# Mutating a minibinder against a Bacteroides alpha-amylase

The target was an alpha-amylase from an unclassified Bacteroides, possibly a single domain of it. The site lay along the edge and face of a beta sheet, with adjoining loops and a short helix. All structures and binding outcomes described here were computed, and none was measured.

Target sequence: MTTKTVRHNVPAGGIYVYVRKHQGKSELIILNGTNDAQELPIHQYKEILDGSQYGQELVSGKKIDLTKNMQLNARQSLIIEL

Starting binder, 71 residues: HLSLERDGNILRIEYVGKPDEDEKEKFIADVPVEKVEEFAKEFREFAKRYGMSPSAIKAMERAVEFVKAQQ

Predicted structure:
């Protein structure tokens, strides 16, 4: 068991952030598993992002700025290519 | 590798896959401590949807046991 740092900006909970690598590309998957809209400070997930500053959301094709907070609607899921 | 951090009522669960795998798997989940069992049920559905490895699933189950042991 490792406990190192108390974080002050942890989201309200129910947020899942998952990264997988496939053929040299990383896919970032984010799920707000709650019925409440939340703001996700994605930039604080540095080990997950591995230095990425932008990604492309697969459904819309839009470029996402990962250096800023991300607004998540209730039950929203996103797949972002890094 | 599994890391658990608690900030008040929120438990952050961080998992990084085995170093010897061709493709690495990482996740972070932020879970309200009072809802950790509900989270574990939802996590299984999440893991199936996105194809998470058995090792990642076991890491989450260890986090649930950790919280239960503190009660």

The binder's third strand paired with the target backbone at Gly14, Ile15, Val17 and Val19, while its first helix covered target Tyr16, Tyr18, Ile29 and Leu31. Each step introduced mutations into the reference, meaning the best binder so far, and was judged against it.

Step 1. K26S/F46Y altered both strand and helix. Binder Lys26 had paired with target Val19, touched Ile48 and hydrogen-bonded to the Glu47 backbone, while binder Phe46 had rested on target Tyr16, Tyr18 and Leu31. Predicted affinity was higher, and both mutations were kept. The serine lost the Glu47 bond and the tyrosine lost Tyr18, but new backbone hydrogen bonds formed to target Gln23 and Tyr16, which may have outweighed those losses.

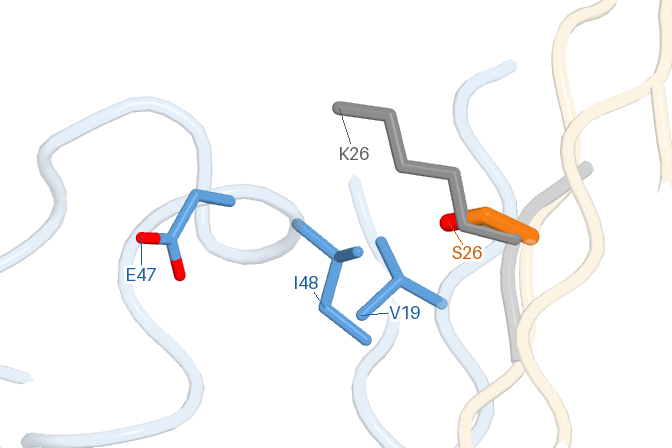
K26S, with the old side chain in gray, the new one in orange, and target Val19, Glu47 and Ile48 in blue. In every panel, a dashed line is a polar contact in that particular model; the text follows the consensus of the predictions, so the two can differ.

Step 2. E23R/S26K replaced a glutamate lying against target Arg20 and restored the lysine beside target Val19 and Ile48. Computed binding went down. Binder Arg23 touched target His22 instead, the lysine matched the serine's contacts, and the backbone bond to target Gln23 disappeared. Placing a positive charge near Arg20 may have loosened this end of the strand.

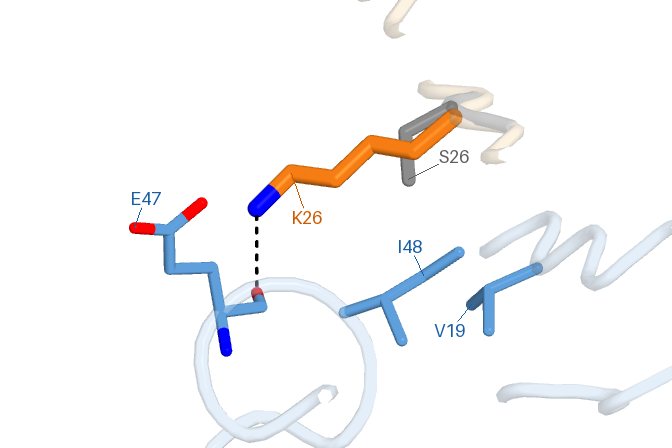
S26K beside target Val19, Glu47 and Ile48.

Step 3. R6G/E42A removed an arginine with no lasting target contact and a glutamate salt-bridged to target Arg75. The variant was far inferior by the score and could not be placed reliably on the target. Either the lost charge pair or a flexible glycine in the first strand could have been responsible.

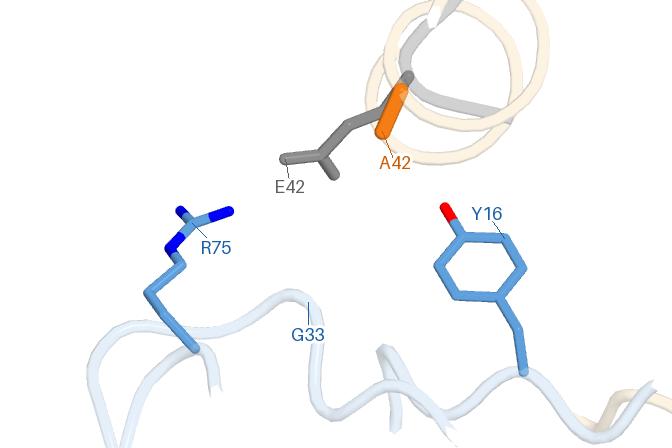
E42A, overlaid on the reference pose, with target Tyr16, Gly33 and Arg75.

Step 4. K35S/F39D changed a loop lysine with no steady target partner and a phenylalanine that touched target Gly14 and made a backbone hydrogen bond to Tyr16. The modelled interface improved, giving a new reference. Binder Asp39 only grazed those residues, but binder Asp7, Glu23 and Phe27 gained contacts with target Arg7, His22 and Tyr16, respectively. The benefit may therefore have been indirect.

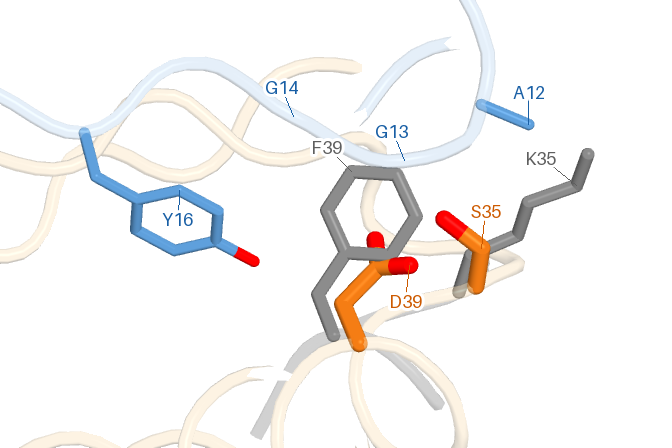
F39D and K35S, shown with target Ala12, Gly13, Gly14 and Tyr16.

Step 5. K24T/Y50F involved a lysine paired with the target Lys21 backbone and a tyrosine that hydrogen-bonded to target Ser77 while touching Ile29, Leu31 and Ile79. This design was predicted to bind more weakly. The threonine preserved the pairing, but the phenylalanine, lacking a hydroxyl, lost the Ser77 bond and also left Leu31. That made Y50F the likelier cause.

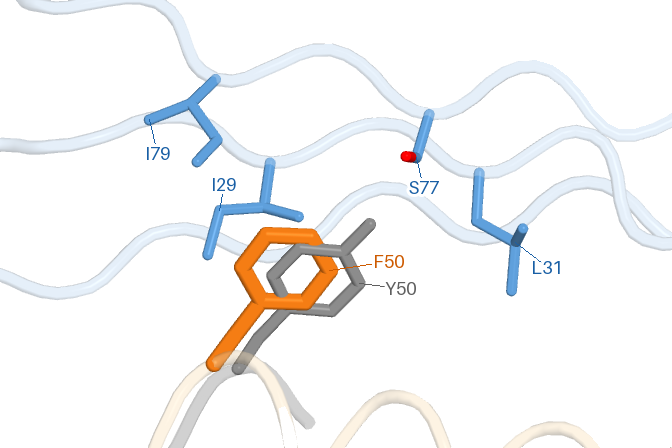
Y50F among target Ile29, Leu31, Ser77 and Ile79.

Step 6. D7E/V33A lengthened the aspartate salt-bridged to target Arg7 and trimmed a loop valine that had no stable target contact. Predicted affinity was much lower. Neither new residue engaged the target, and binder Phe27 came away from target Tyr16. These losses may have contributed, though they did not clearly explain so large a drop.

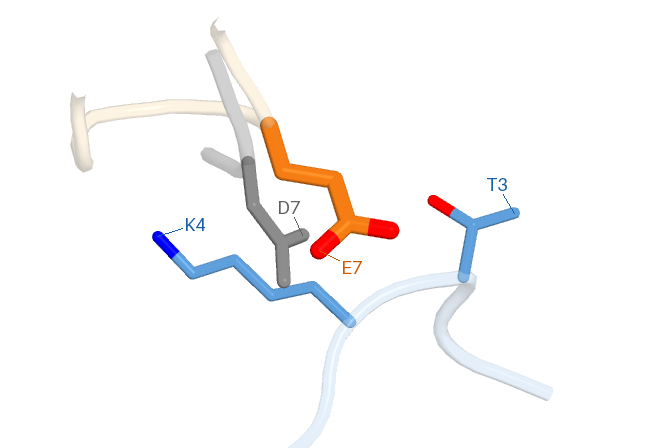
D7E, with the earlier binder overlaid on the new pose, and target Thr3 and Lys4.

Step 7. E5D/D7E exchanged the lengths of two acidic side chains, both salt-bridged to target Arg7. Computed binding was essentially unchanged, and the reference stayed. Binder Asp5 only brushed Arg7 and binder Glu7 had no steady partner, while hydrogen bonds appeared to target Gln44 and Tyr18. The salt bridges thus seemed dispensable, or at least replaceable.

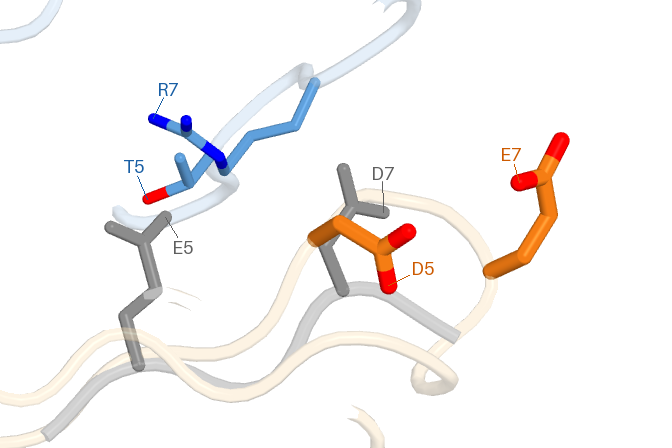
E5D and D7E, with the earlier binder overlaid on the new pose, and target Thr5 and Arg7.

Step 8. L4V/K24T/F27M changed a leucine by now out of steady contact, the lysine paired with target Lys21, and a phenylalanine resting on target Tyr16 and Tyr18. The variant was predicted to bind more tightly, and all three mutations were carried forward. The threonine kept the pairing and the methionine touched only Tyr18, while binder Glu23 reached target Arg20 and binder Met52 reached target Ile29. A flexible side chain at position 27 may have let its neighbours settle, but no mutation was tested alone.

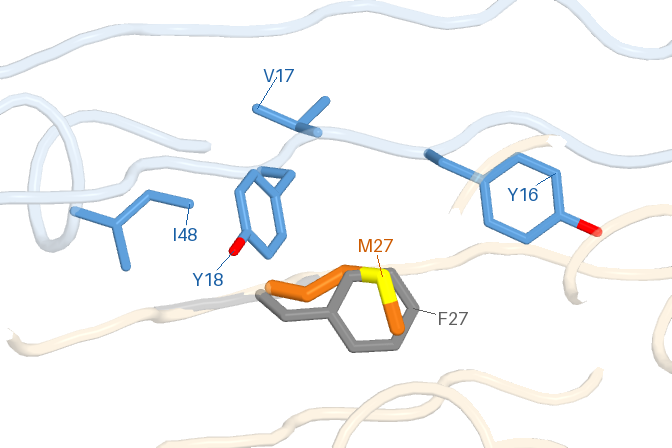
F27M with target Tyr16, Val17, Tyr18 and Ile48.

Step 9. A29G/E34V removed a methyl group lying against target Tyr16 and replaced a loop glutamate with no regular target contact. Computed binding fell steeply, and no dependable bound arrangement emerged. Glycine is poorly suited to most strands, so it may have weakened both packing and pairing, although the valine could have contributed.

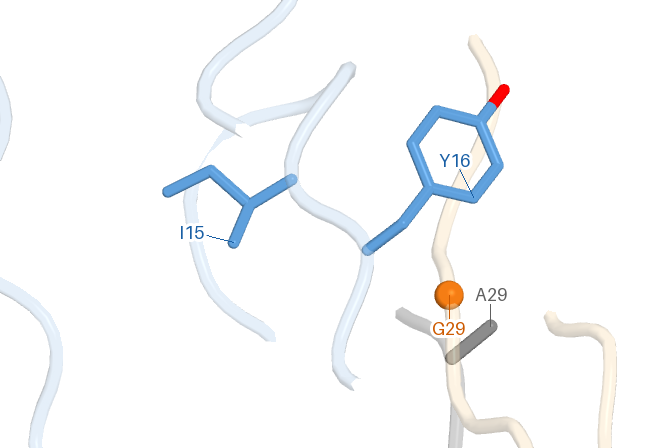
A29G beside target Ile15 and Tyr16.

Step 10. T24E/Y46L altered the threonine paired with target Lys21 and the tyrosine covering target Tyr16 and Leu31. The modelled interface deteriorated markedly. Backbone pairing survived, but the leucine reached only Leu31. An aromatic ring was probably better able to span both target side chains.

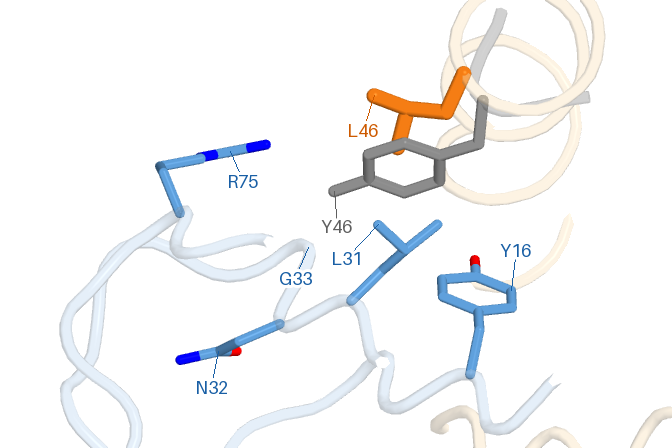
Y46L with target Tyr16, Leu31, Asn32, Gly33 and Arg75.

Step 11. E23L/M27Y replaced the glutamate against target Arg20 and His22 and the methionine against target Tyr18. The result was inferior by the score. The leucine retained only His22, and although the tyrosine still met Tyr18, binder Tyr50 and Met52 lost contacts with target Leu31 and Ile29, respectively. The bulkier ring may have disturbed nearby packing.

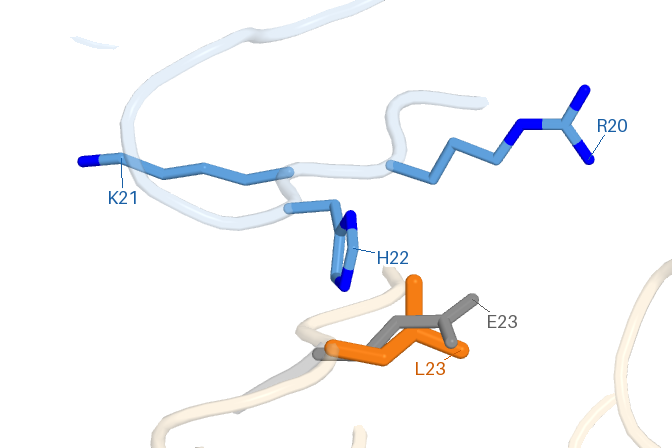
E23L near target Arg20, Lys21 and His22.

Step 12. E23D/S35L shortened the same glutamate beside target Arg20 and His22 and put leucine in place of a noncontacting loop serine. Predicted affinity was far lower. The aspartate gained a salt bridge to Arg20 and a hydrogen bond to His22, yet backbone bonds from binder Asp22 to target Gln23 and from binder Tyr50 to target Arg20 vanished. Better local contacts may have come at the expense of the wider fit.

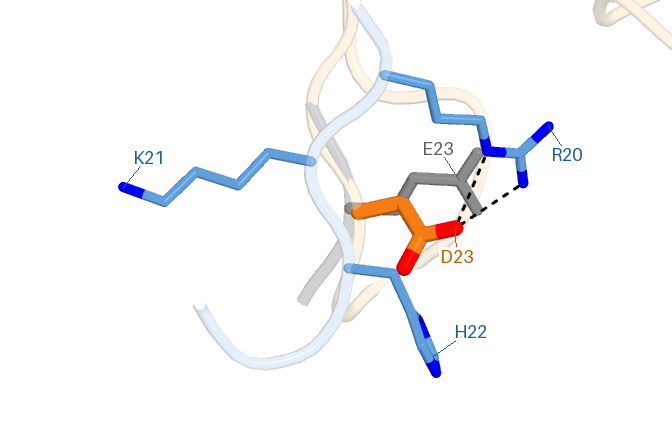
E23D beside target Arg20, Lys21 and His22.

Step 13. P32M/F43L changed a proline resting on target Gly13 and a phenylalanine touching target Tyr16. The design was predicted to bind much more weakly, and its position on the target became uncertain. Losing proline's rigidity at the strand's end, the aromatic contact, or both could have explained this.

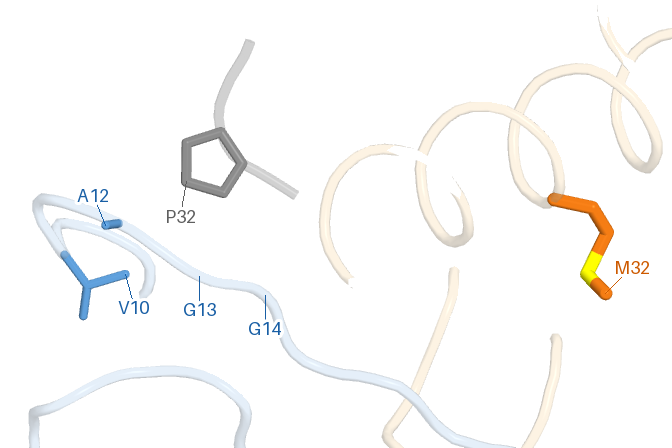
P32M, overlaid on the reference pose, with target Val10, Ala12, Gly13 and Gly14.

Step 14. E23Y/D39K replaced the glutamate on target Arg20 and His22 and an aspartate that scarcely reached target Tyr16. Computed binding went down. The tyrosine kept both contacts, and the lysine hydrogen-bonded to target Tyr16 and Gly33 but lay close to Arg75. Repulsion there, along with a lost backbone bond from binder Gly51 to target Arg20, plausibly outweighed the gains.

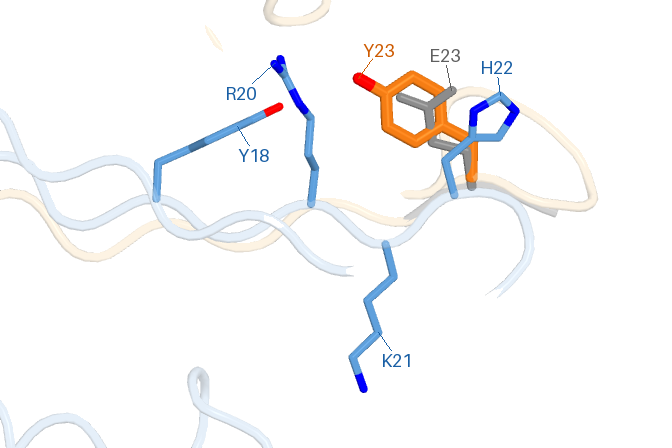
E23Y with target Tyr18, Arg20, Lys21 and His22.

Step 15. R12Q/I28M changed an arginine that grazed target Tyr45 and an isoleucine that paired with target Val17 and nestled against Tyr45, Glu47 and Ile48. The variant was greatly inferior by the score, with no trustworthy binding geometry. Beta-branched isoleucine favors strands, so its loss was the more plausible cause, though this was not isolated.

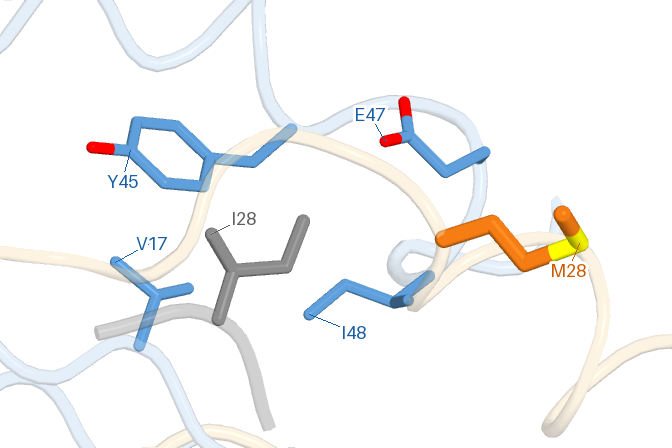
I28M, overlaid on the reference pose, with target Val17, Tyr45, Glu47 and Ile48.

Step 16. L11V/V33A shrank two hydrophobic side chains, neither in steady contact with the target. Predicted affinity was higher, and this became the reference. Both positions stayed out of contact and binder Met52 left target Ile29, so the contacts offered no explanation. V33A had accompanied a large drop in step 6, suggesting that the surrounding sequence mattered.

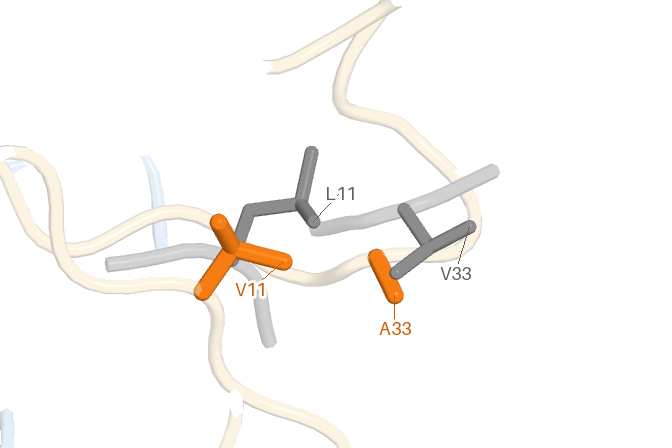
L11V and V33A, with no target residue near enough to draw.

Step 17. D7E/E23M changed an aspartate that no longer engaged the target and the glutamate against target Arg20 and His22. The modelled interface deteriorated. Binder Glu7 formed a salt bridge with target Arg7 and the methionine kept both contacts, but binder Arg12 lost its bond to the target Gln44 backbone. That loss, or removing the negative charge near Arg20, may have cost more than the bridge supplied.

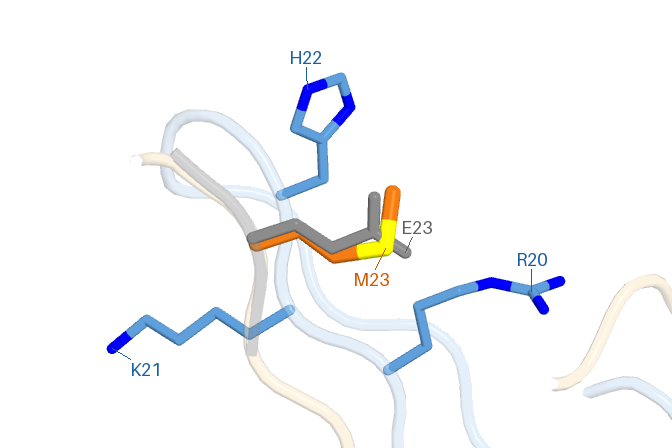
E23M near target Arg20, Lys21 and His22.

Step 18. E21P/Y50F replaced a noncontacting loop glutamate and the tyrosine bonded to target Ser77. Computed binding dropped sharply. As in step 5, the phenylalanine lost the Ser77 hydrogen bond and the contact with target Leu31, and here binder Tyr46 also left target Tyr16. The repetition suggested that the hydroxyl mattered, while proline may have added backbone strain.

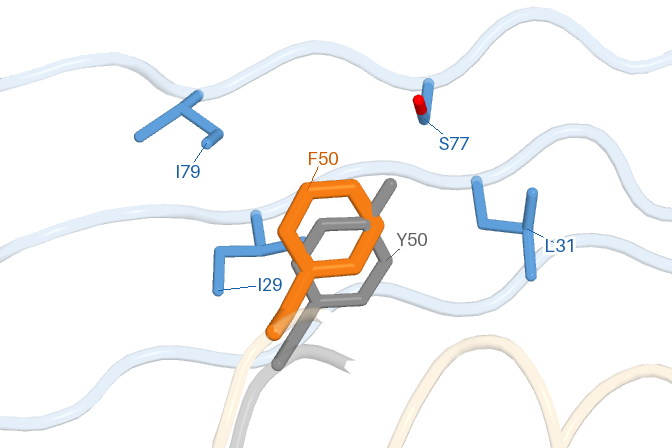
Y50F with target Ile29, Leu31, Ser77 and Ile79.

The best design came from step 16. It carried L4V/L11V/K24T/K26S/F27M/V33A/K35S/F39D/F46Y and was predicted to bind far more tightly than the starting binder.

Final sequence: HLSVERDGNIVRIEYVGKPDEDETESMIADVPAESVEEDAKEFREYAKRYGMSPSAIKAMERAVEFVKAQQ

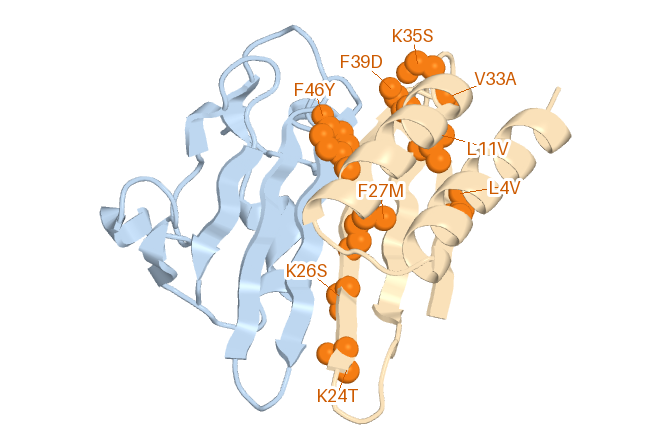
The final complex, with the target in pale blue, the binder in pale orange, and side chains differing from the start as orange spheres.

Against this target, the predictions favored a binder that extended the sheet, with binder positions 24, 26, 28 and 30 pairing along the target backbone from Lys21 to Gly14. The preferred strand carried a small serine at 26, a branched isoleucine at 28 against the target helix, alanine at 29 and proline at 32. Its Glu25 and Asp30 hydrogen-bonded to target Tyr18 and Tyr45, respectively, and its Met27 lay on Tyr18.

On the binder helix, the predictions favored aromatic rings at 43 and 46 over target Tyr16, glutamate at 42 opposite target Arg75, and tyrosine at 50, whose ring covered a hydrophobic patch while its hydroxyl reached target Ser77. They disfavored designs with new glycines in strands, lysine at binder position 39, or any tested replacement of binder Glu23, even aspartate. Added salt bridges did not ensure higher predicted affinity when backbone hydrogen bonds were lost. Because mutations always came in groups, each single-position preference remained an inference.